# Antibody swaps against a Streptomyces SUKH-3 protein

The target is a SUKH-3 domain-containing protein from Streptomyces: MLVPPPGPFDAAVRFITTYGLLNLTHPSDPESKLITNPTGGYEGDFGEIADLSRELGKRLFRIGYDLPDAGIFVVAEDGEFYCIHHAGVHYLGSDEFEFFGNWVKGDMQSV

The starting antibody Fv, with each chain numbered sequentially, is: VH: QVQLQESGPGLVKPSETLSLTCTVSGGSITRPSYYWTWIRQSPGKGLEWIGHIHYSGSTNYNPSLKSRLTISIDTSKTQFSLKLSSVTAADTAIYYCVRQALPIGLDIWGQGTMVTVSS VL: DIQMTQSPSSLSASVGDRVTITCQASQDVGGYLNWYQQKPGKAPKLLIYDIVMLETGVPSRFSGSGSGTDFTFTISSLQPEDIATYFCQHNYDKSWAFGGGTKVEIK

Folding the sequences together gives this model.
Amino acid sequence: MLVPPPGPFDAAVRFITTYGLLNLTHPSDPESKLITNPTGGYEGDFGEIADLSRELGKRLFRIGYDLPDAGIFVVAEDGEFYCIHHAGVHYLGSDEFEFFGNWVKGDMQSV
Amino acid sequence: QVQLQESGPGLVKPSETLSLTCTVSGGSITRPSYYWTWIRQSPGKGLEWIGHIHYSGSTNYNPSLKSRLTISIDTSKTQFSLKLSSVTAADTAIYYCVRQALPIGLDIWGQGTMVTVSS
Amino acid sequence: DIQMTQSPSSLSASVGDRVTITCQASQDVGGYLNWYQQKPGKAPKLLIYDIVMLETGVPSRFSGSGSGTDFTFTISSLQPEDIATYFCQHNYDKSWAFGGGTKVEIK
């Protein structure tokens, strides 16, 4: 008997219902884009997300990815935002305004 | 804006090597998501993926062409190239150089260059 | 290798008509399904990626849908400038393939 997977937690639902399925071009770099598609992303990123979830002890939900730096963006159940990148994991803020602001400014804290 | 421009001979003799260069201008060639791609389109066929190269040097080639194919990148010149050896009339096509921005797709195309294989 | 079967191979419709093109993959493509437009004498242009996402500058009359192996491309209200050949394409698992194309004409 299969148990259905749990639905996304509140922070993920709020983000995706407000900002889902957008293609956002960076204001200072036309090559830089943020794609808020929770069902799109890089091959293998679910494994990367699962690893981070174990490390943080929090449920994570994929909210999108960026170009051209191949970042994977997630929100945690507590509303915190992270980027998983081949060079490391970065914290991007505690709400969506900090998340977008830090993406625009390039302000990221290594985790 | 980023532009891609194919260059190379438009006529190649059978059994010789087809050689094309793509010059990338107005943008970076060394970004993790970008795969520098060759696509061709023949009059009687649709679009055919040939192969691509990442700035790290990593390549993927169409298995049907792999034994005759070399794709190279020169990051200092912002160029990448195609060499296809032992050509026949079946290699006559319009050749495009294209930027692939994984995971999305082939987002920037050159204008295409016609290559004819003929005696 | 994953084969892409696109239908119809051609169609003719009136301005304002809803146009639907289908594409079927021989295997699940993991959501990595794109649509391209090629006007005569021009290079193809990316319209839709991730099955449903519009590329920048693409009019909202274009849309994509589907999952797994079955995909649909729709023009909600055909315009004269939409005369072109449309291609589906997957880029899953280091394999890339195009559909055979659908030529769209105005009656």

All structures and binding outcomes here are predictions from a model, not measurements.

## The surface around target Tyr42 and Tyr65

The first mutant swaps heavy leucine 102 to glycine and light aspartate 50 to glutamate, and the model finds it far more likely to bind. Light Glu50 keeps the aspartate's hydrogen bonds to target Asn37 and Tyr65. One carbon longer, it also rests against target Gly40 and Tyr65 and bonds to the Gly41 backbone. Heavy 102 gives up a backbone bond to target Tyr42, while heavy Ser33 gains contact with target Leu67 and heavy Ile104 with target Ile35. Longer reach and less bulk may both help. This becomes the parent sequence.

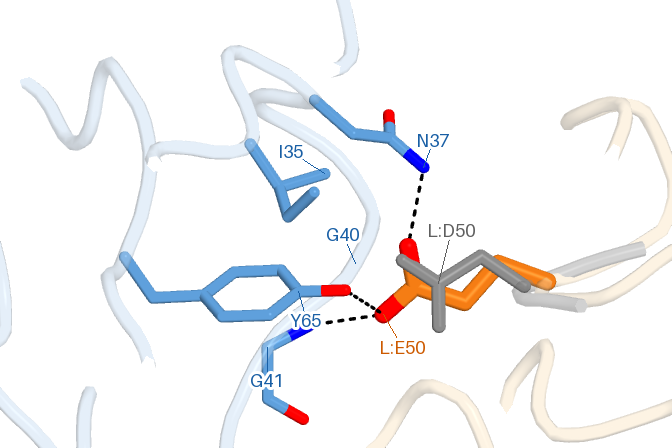
Light aspartate 50 to glutamate near target Asn37, Gly41 and Tyr65, with the old side chain gray, the new one orange and target residues blue. Only one of the repeated predictions is pictured each time, with dashes for its possible hydrogen bonds; a bond that most other predictions lack is treated as absent in the text.

Changing heavy tyrosine 34 to glycine and heavy glycine 102 to alanine makes binding far less likely by the model, which cannot place the antibody reliably. In the parent sequence, heavy Tyr34 hydrogen-bonds to target Glu31 and lies against Pro68. Glycine can offer neither, though the added methyl at heavy 102 may share the blame. Both swaps are dropped.

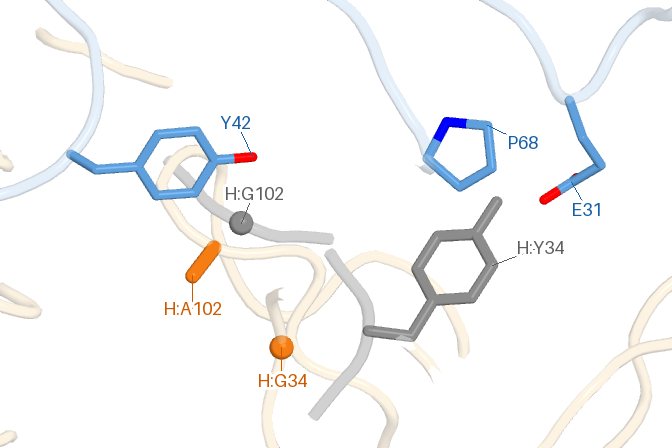
Heavy tyrosine 34 to glycine and glycine 102 to alanine, with target Glu31, Tyr42 and Pro68.

With heavy proline 103 to asparagine and light lysine 94 to asparagine, predicted binding is far less likely. The proline ring sits against target Gly41, Tyr42 and Tyr65. Asparagine bonds to the Gly41 backbone but leaves the tyrosines, probably a poor trade on an aromatic surface. Light 94 only grazed target Glu43 to begin with. The parent sequence stands.

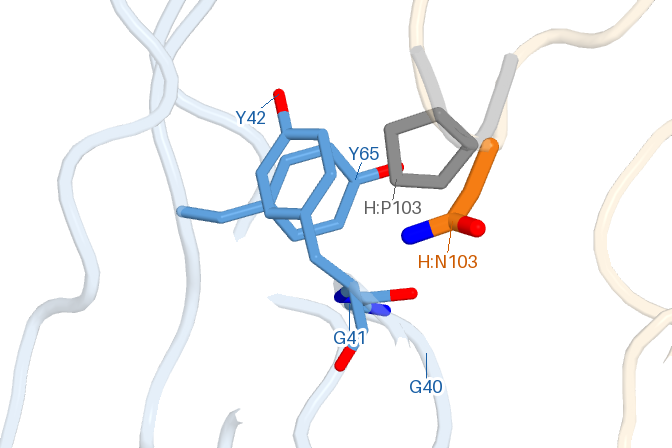
Heavy proline 103 to asparagine beside target Gly41, Tyr42 and Tyr65.

The next mutant takes heavy arginine 31 to tyrosine, heavy tyrosine 34 to asparagine and light tyrosine 32 to phenylalanine. The model rates it less likely to bind, and it is set aside. Heavy 31 loses its salt bridge to target Asp69, and heavy 34 lets go of target Glu31 and Pro68. Light Phe32 still covers target Gly41 and Glu43 but has no hydroxyl for the Gly41 backbone. Any of these losses could matter.

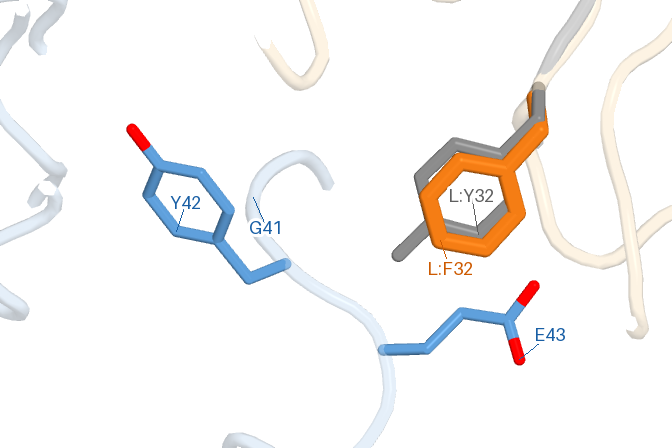
Light tyrosine 32 to phenylalanine, with target Gly41, Tyr42 and Glu43.

Swapping heavy glycine 102 to glutamine and light tyrosine 32 to tryptophan gives a mutant predicted to be far less likely to bind. The contacts explain little: light Trp32 preserves the tyrosine's interactions, heavy 102 regains its backbone bond to target Tyr42, and only light Tyr92 slips off target Glu43. The extra bulk may be unwelcome, and neither swap is kept.

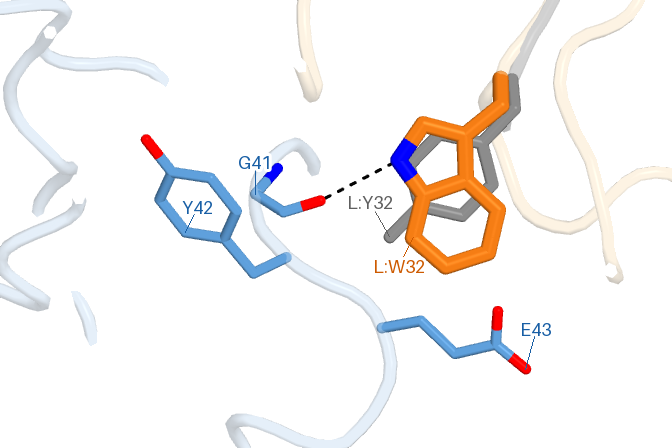
Light tyrosine 32 to tryptophan next to target Gly41, Tyr42 and Glu43.

Heavy alanine 101 to tryptophan, paired with light glutamate 50 to glutamine, also leaves the antibody far less likely to bind in the model. No dependable complex emerges. The alanine only brushed target Leu67, but there may be no room for an indole there. Glutamine removes the charge from a group that bonds to target Asn37, Tyr65 and Gly41. The parent sequence is unchanged.

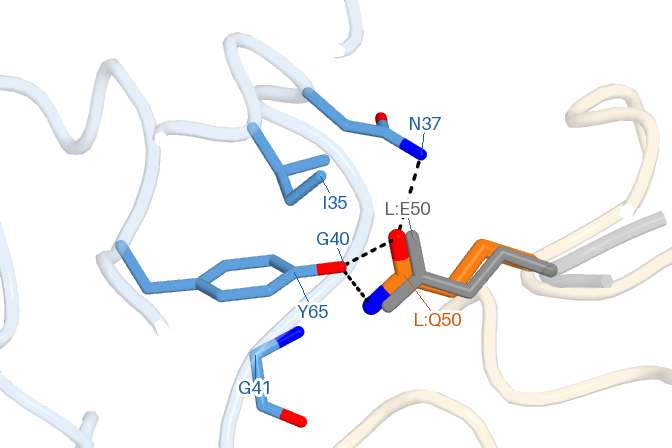
Light glutamate 50 to glutamine among target Asn37, Gly40, Gly41 and Tyr65.

## The target's Pro68 loop and Glu43 edge

A mutant combining heavy serine 33 to asparagine, heavy arginine 99 to proline and light tyrosine 49 to phenylalanine is modelled as less likely to bind. Heavy Ser33 nestles against target Tyr42, Leu67 and Pro68, bonding to the Tyr42 side chain and the Pro68 and Ala70 backbone. Asparagine keeps only part of this network. Heavy 99 loses its salt bridge to target Glu31, and heavy Arg31 its bridge to target Asp69. Light Phe49 stays on target Ile35, and the light Leu54 backbone takes over its bond to target Asn23. The mutant is discarded.

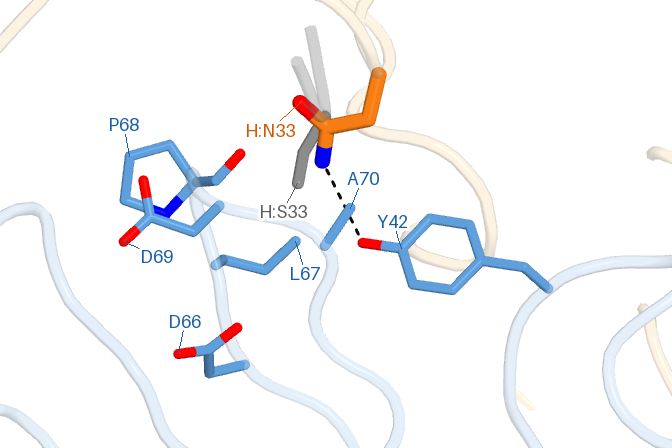
Heavy serine 33 to asparagine, with target Tyr42, Leu67, Pro68 and Ala70.

Binding becomes far less likely, by the model, with heavy alanine 101 to leucine, light tyrosine 32 to phenylalanine and light glutamate 55 to aspartate. Heavy Leu101 adds contact with target Lys33, Leu67 and Pro68, but heavy Ser33 loses target Leu67 and its bond to Ala70, perhaps because the leucine crowds it. Light 32 again loses its bond to target Gly41, while light 55 remains peripheral. None of these is carried forward.

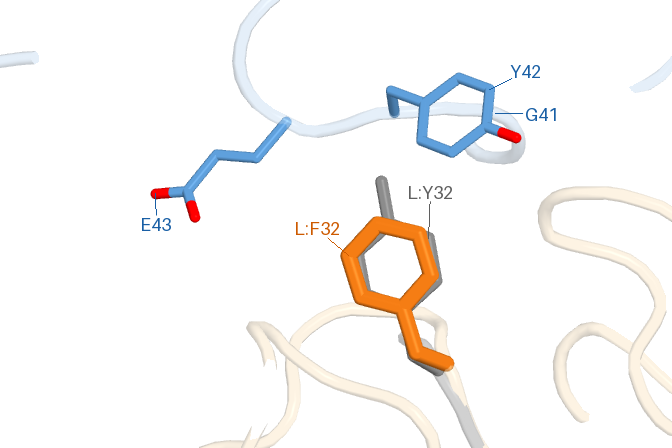
Light tyrosine 32 to phenylalanine alongside target Gly41, Tyr42 and Glu43.

The following mutant changes light glycine 30 to asparagine, light aspartate 93 to asparagine and light tryptophan 96 to serine. It is predicted to be more likely to bind and becomes the parent sequence. Light Asn93 keeps the backbone bond to target Glu43 without putting a negative charge beside it, and light Tyr32 gains a bond to the Glu43 backbone. Light Asn30 just skims the target's N-terminus, and light 96 has no lasting contact before or after. Relief of repulsion is plausible, but no mutant isolates it.

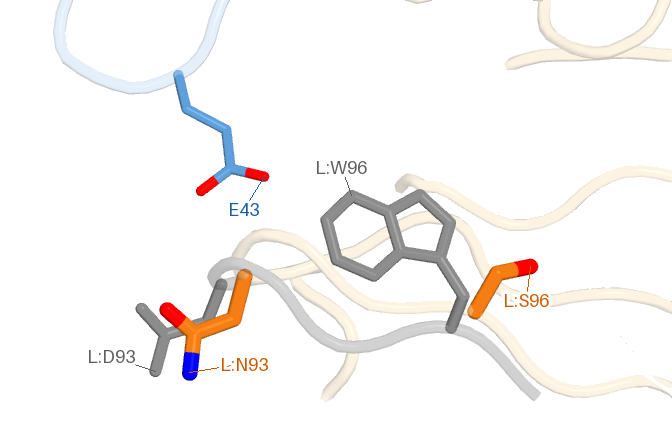
Light aspartate 93 to asparagine and tryptophan 96 to serine, with target Glu43.

Heavy serine 33 to threonine, heavy arginine 99 to lysine and light tyrosine 49 to isoleucine together make the antibody far less likely to bind, according to the model. With no trustworthy placement, the causes are guesses. Threonine adds a methyl in the snug site by target Pro68, lysine may bridge to target Glu31 less well, and isoleucine cannot hydrogen-bond to target Asn23. The parent sequence is retained.

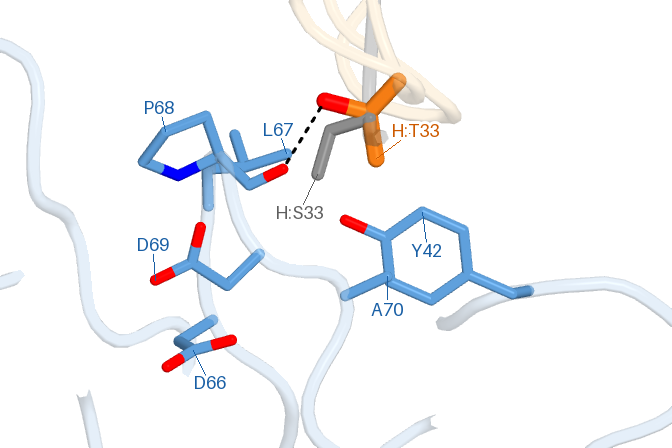
Heavy serine 33 to threonine by target Tyr42, Leu67, Pro68 and Ala70.

## The target's strands and neighboring loops

For heavy arginine 31 to lysine with light methionine 53 to glutamine, the model calls binding less likely. Heavy Lys31 preserves the contact with target Pro68 and the salt bridge to Asp69. Light Met53 lies across target Leu21 and Asn37, whereas glutamine holds only Leu21. That hints at a preference for a greasy side chain here, although the lysine may also cost something. Both are dropped.

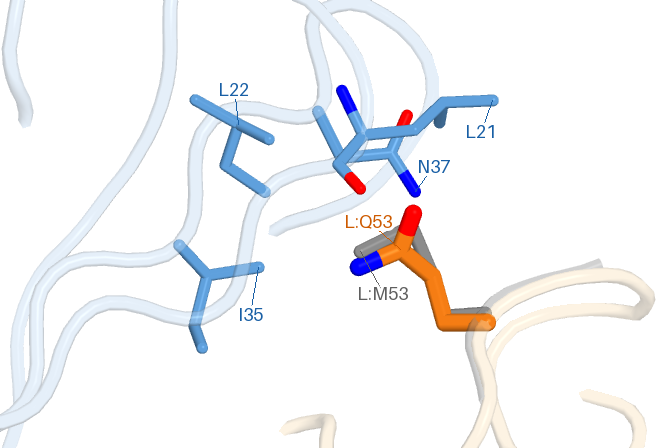
Light methionine 53 to glutamine near target Leu21, Leu22, Ile35 and Asn37.

Another mutant swaps heavy serine 33 to arginine, light valine 52 to tyrosine and light asparagine 93 to glycine. Far less likely to bind by the model, it has no convincing docked position and is abandoned. Arginine is probably too large for the serine's niche between target Tyr42 and Pro68. The added bulk near target Leu21 and a looser backbone near target Glu43 could also contribute.

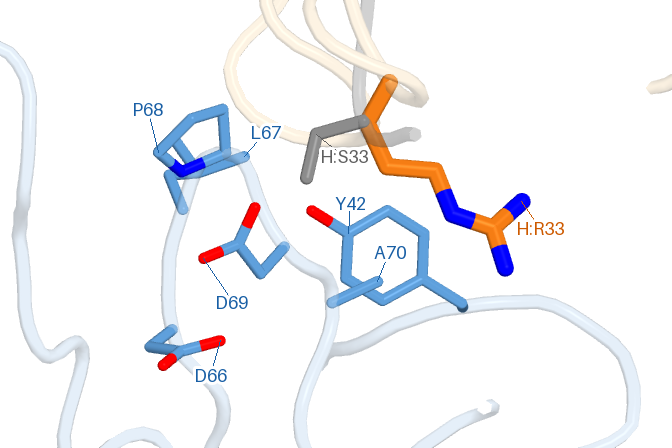
Heavy serine 33 to arginine, with target Tyr42, Leu67, Pro68 and Asp69.

Taking light tyrosine 49 to phenylalanine and light tyrosine 92 to glutamate yields a mutant the model considers more likely to bind. Light Phe49 trades a hydrogen bond to target Asn23 for contact with Ile35. The light Leu54 backbone again picks up Asn23, while light Glu55 forms a salt bridge to target Lys33 and light Thr56 bonds to it too. Light Glu92 replaces ring contact with a like charge near target Glu43, so the benefit may lie in the CDR-L2 contacts. This is the new parent sequence, suggesting that the phenylalanine's earlier showing reflected its companion swaps.

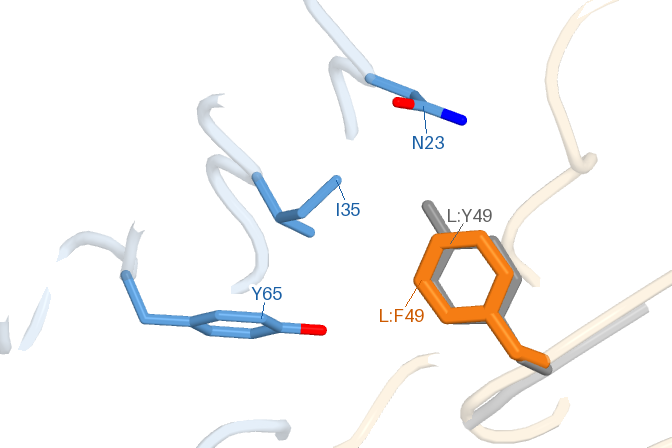
Light tyrosine 49 to phenylalanine among target Asn23, Ile35 and Tyr65.

The model judges heavy proline 103 to lysine plus light tyrosine 32 to methionine far less likely to bind. Both rings sat against the loop around target Gly41, and their flexible replacements hardly reach it. Heavy Ser33 also loses its packing against target Tyr42 and Leu67. This patch seems to favor rigid rings, and the parent sequence stays.

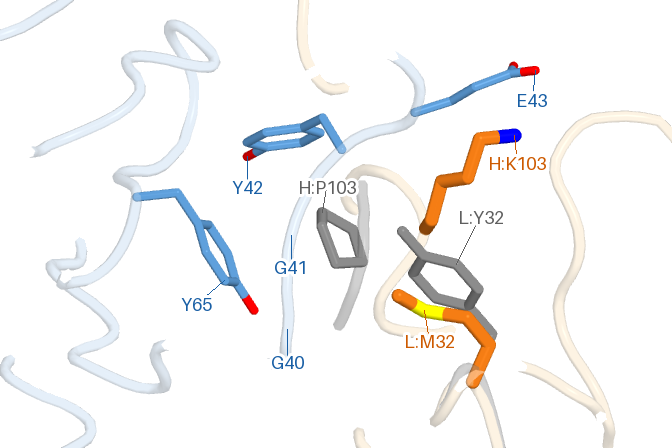
Heavy proline 103 to lysine and light tyrosine 32 to methionine, with target Gly41, Tyr42, Glu43 and Tyr65.

A mutant with heavy proline 103 to valine, light tyrosine 32 to phenylalanine and light glutamate 55 to arginine is far less likely to bind as modelled, and is not kept. Its position on the target is uncertain. Valine lacks proline's backbone constraint, phenylalanine lacks the hydroxyl for target Gly41, and arginine would put a positive charge opposite target Lys33.

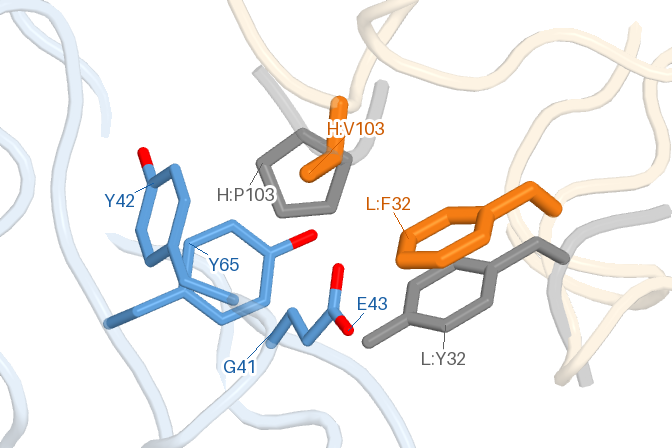
Heavy proline 103 to valine and light tyrosine 32 to phenylalanine, near target Gly41, Tyr42, Glu43 and Tyr65.

With light phenylalanine 49 to leucine and light glutamate 50 to aspartate, the predicted chance of binding falls sharply, so the parent sequence holds. Light Leu49 loses target Ile35. Light Asp50 still bonds to target Asn37 and Tyr65 but falls short of Gly40 and Gly41. This agrees with the first mutant on the value of reach, though neither tests light 50 alone.

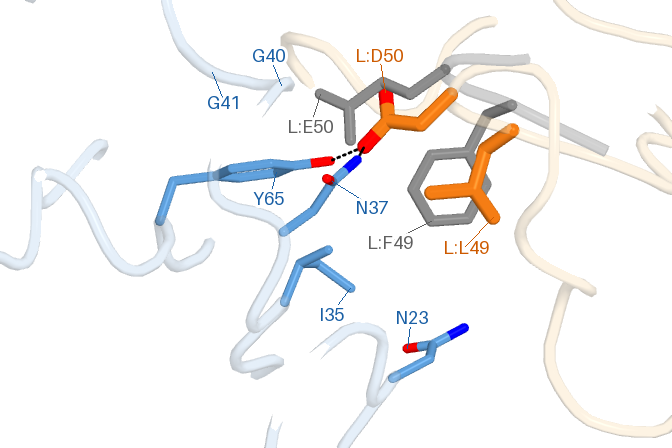
Light phenylalanine 49 to leucine and glutamate 50 to aspartate, with target Ile35, Asn37, Gly41 and Tyr65.

## What the target wants

The best design, far more likely to bind than the start by the model and with a confidently predicted interface, is: VH: QVQLQESGPGLVKPSETLSLTCTVSGGSITRPSYYWTWIRQSPGKGLEWIGHIHYSGSTNYNPSLKSRLTISIDTSKTQFSLKLSSVTAADTAIYYCVRQAGPIGLDIWGQGTMVTVSS VL: DIQMTQSPSSLSASVGDRVTITCQASQDVNGYLNWYQQKPGKAPKLLIFEIVMLETGVPSRFSGSGSGTDFTFTISSLQPEDIATYFCQHNENKSSAFGGGTKVEIK

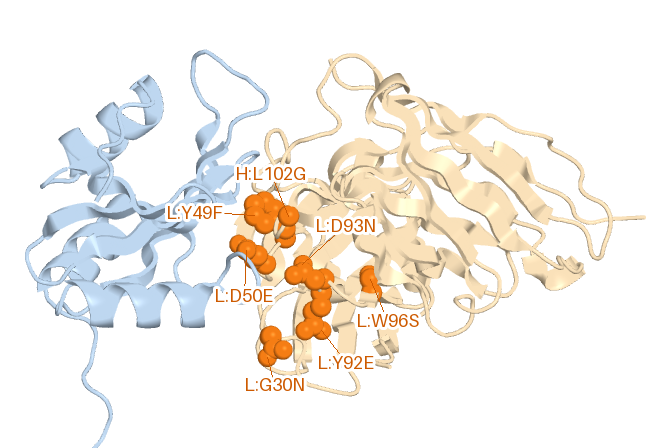
The whole final complex, with the target pale blue, the antibody pale orange and side chains that differ from the start as orange spheres.

Every mutant carries several swaps, so single positions are read by inference. Around target Gly41, Tyr42 and Tyr65, the predictions favor proline at heavy 103, tyrosine at light 32 and glutamate's reach at light 50. At the target's Pro68 loop they favor a small serine at heavy 33, with arginine at heavy 31 for target Asp69. Heavy Tyr34 and Arg99 hold target Glu31.

Along the target's strands, the model prefers nonpolar cover: light Phe49 and heavy Ile104 on target Ile35, and light Met53 on target Leu21. Light Glu55 and Thr56 meet target Lys33. Charge near target Glu43 is less clear, since favored mutants remove an acid at light 93 and add one at light 92.

The predictions argue against enlarging heavy 33, 101 or 102, replacing the rings at heavy 34, heavy 103 or light 32, and giving up the salt bridges to target Glu31, Lys33 and Asp69.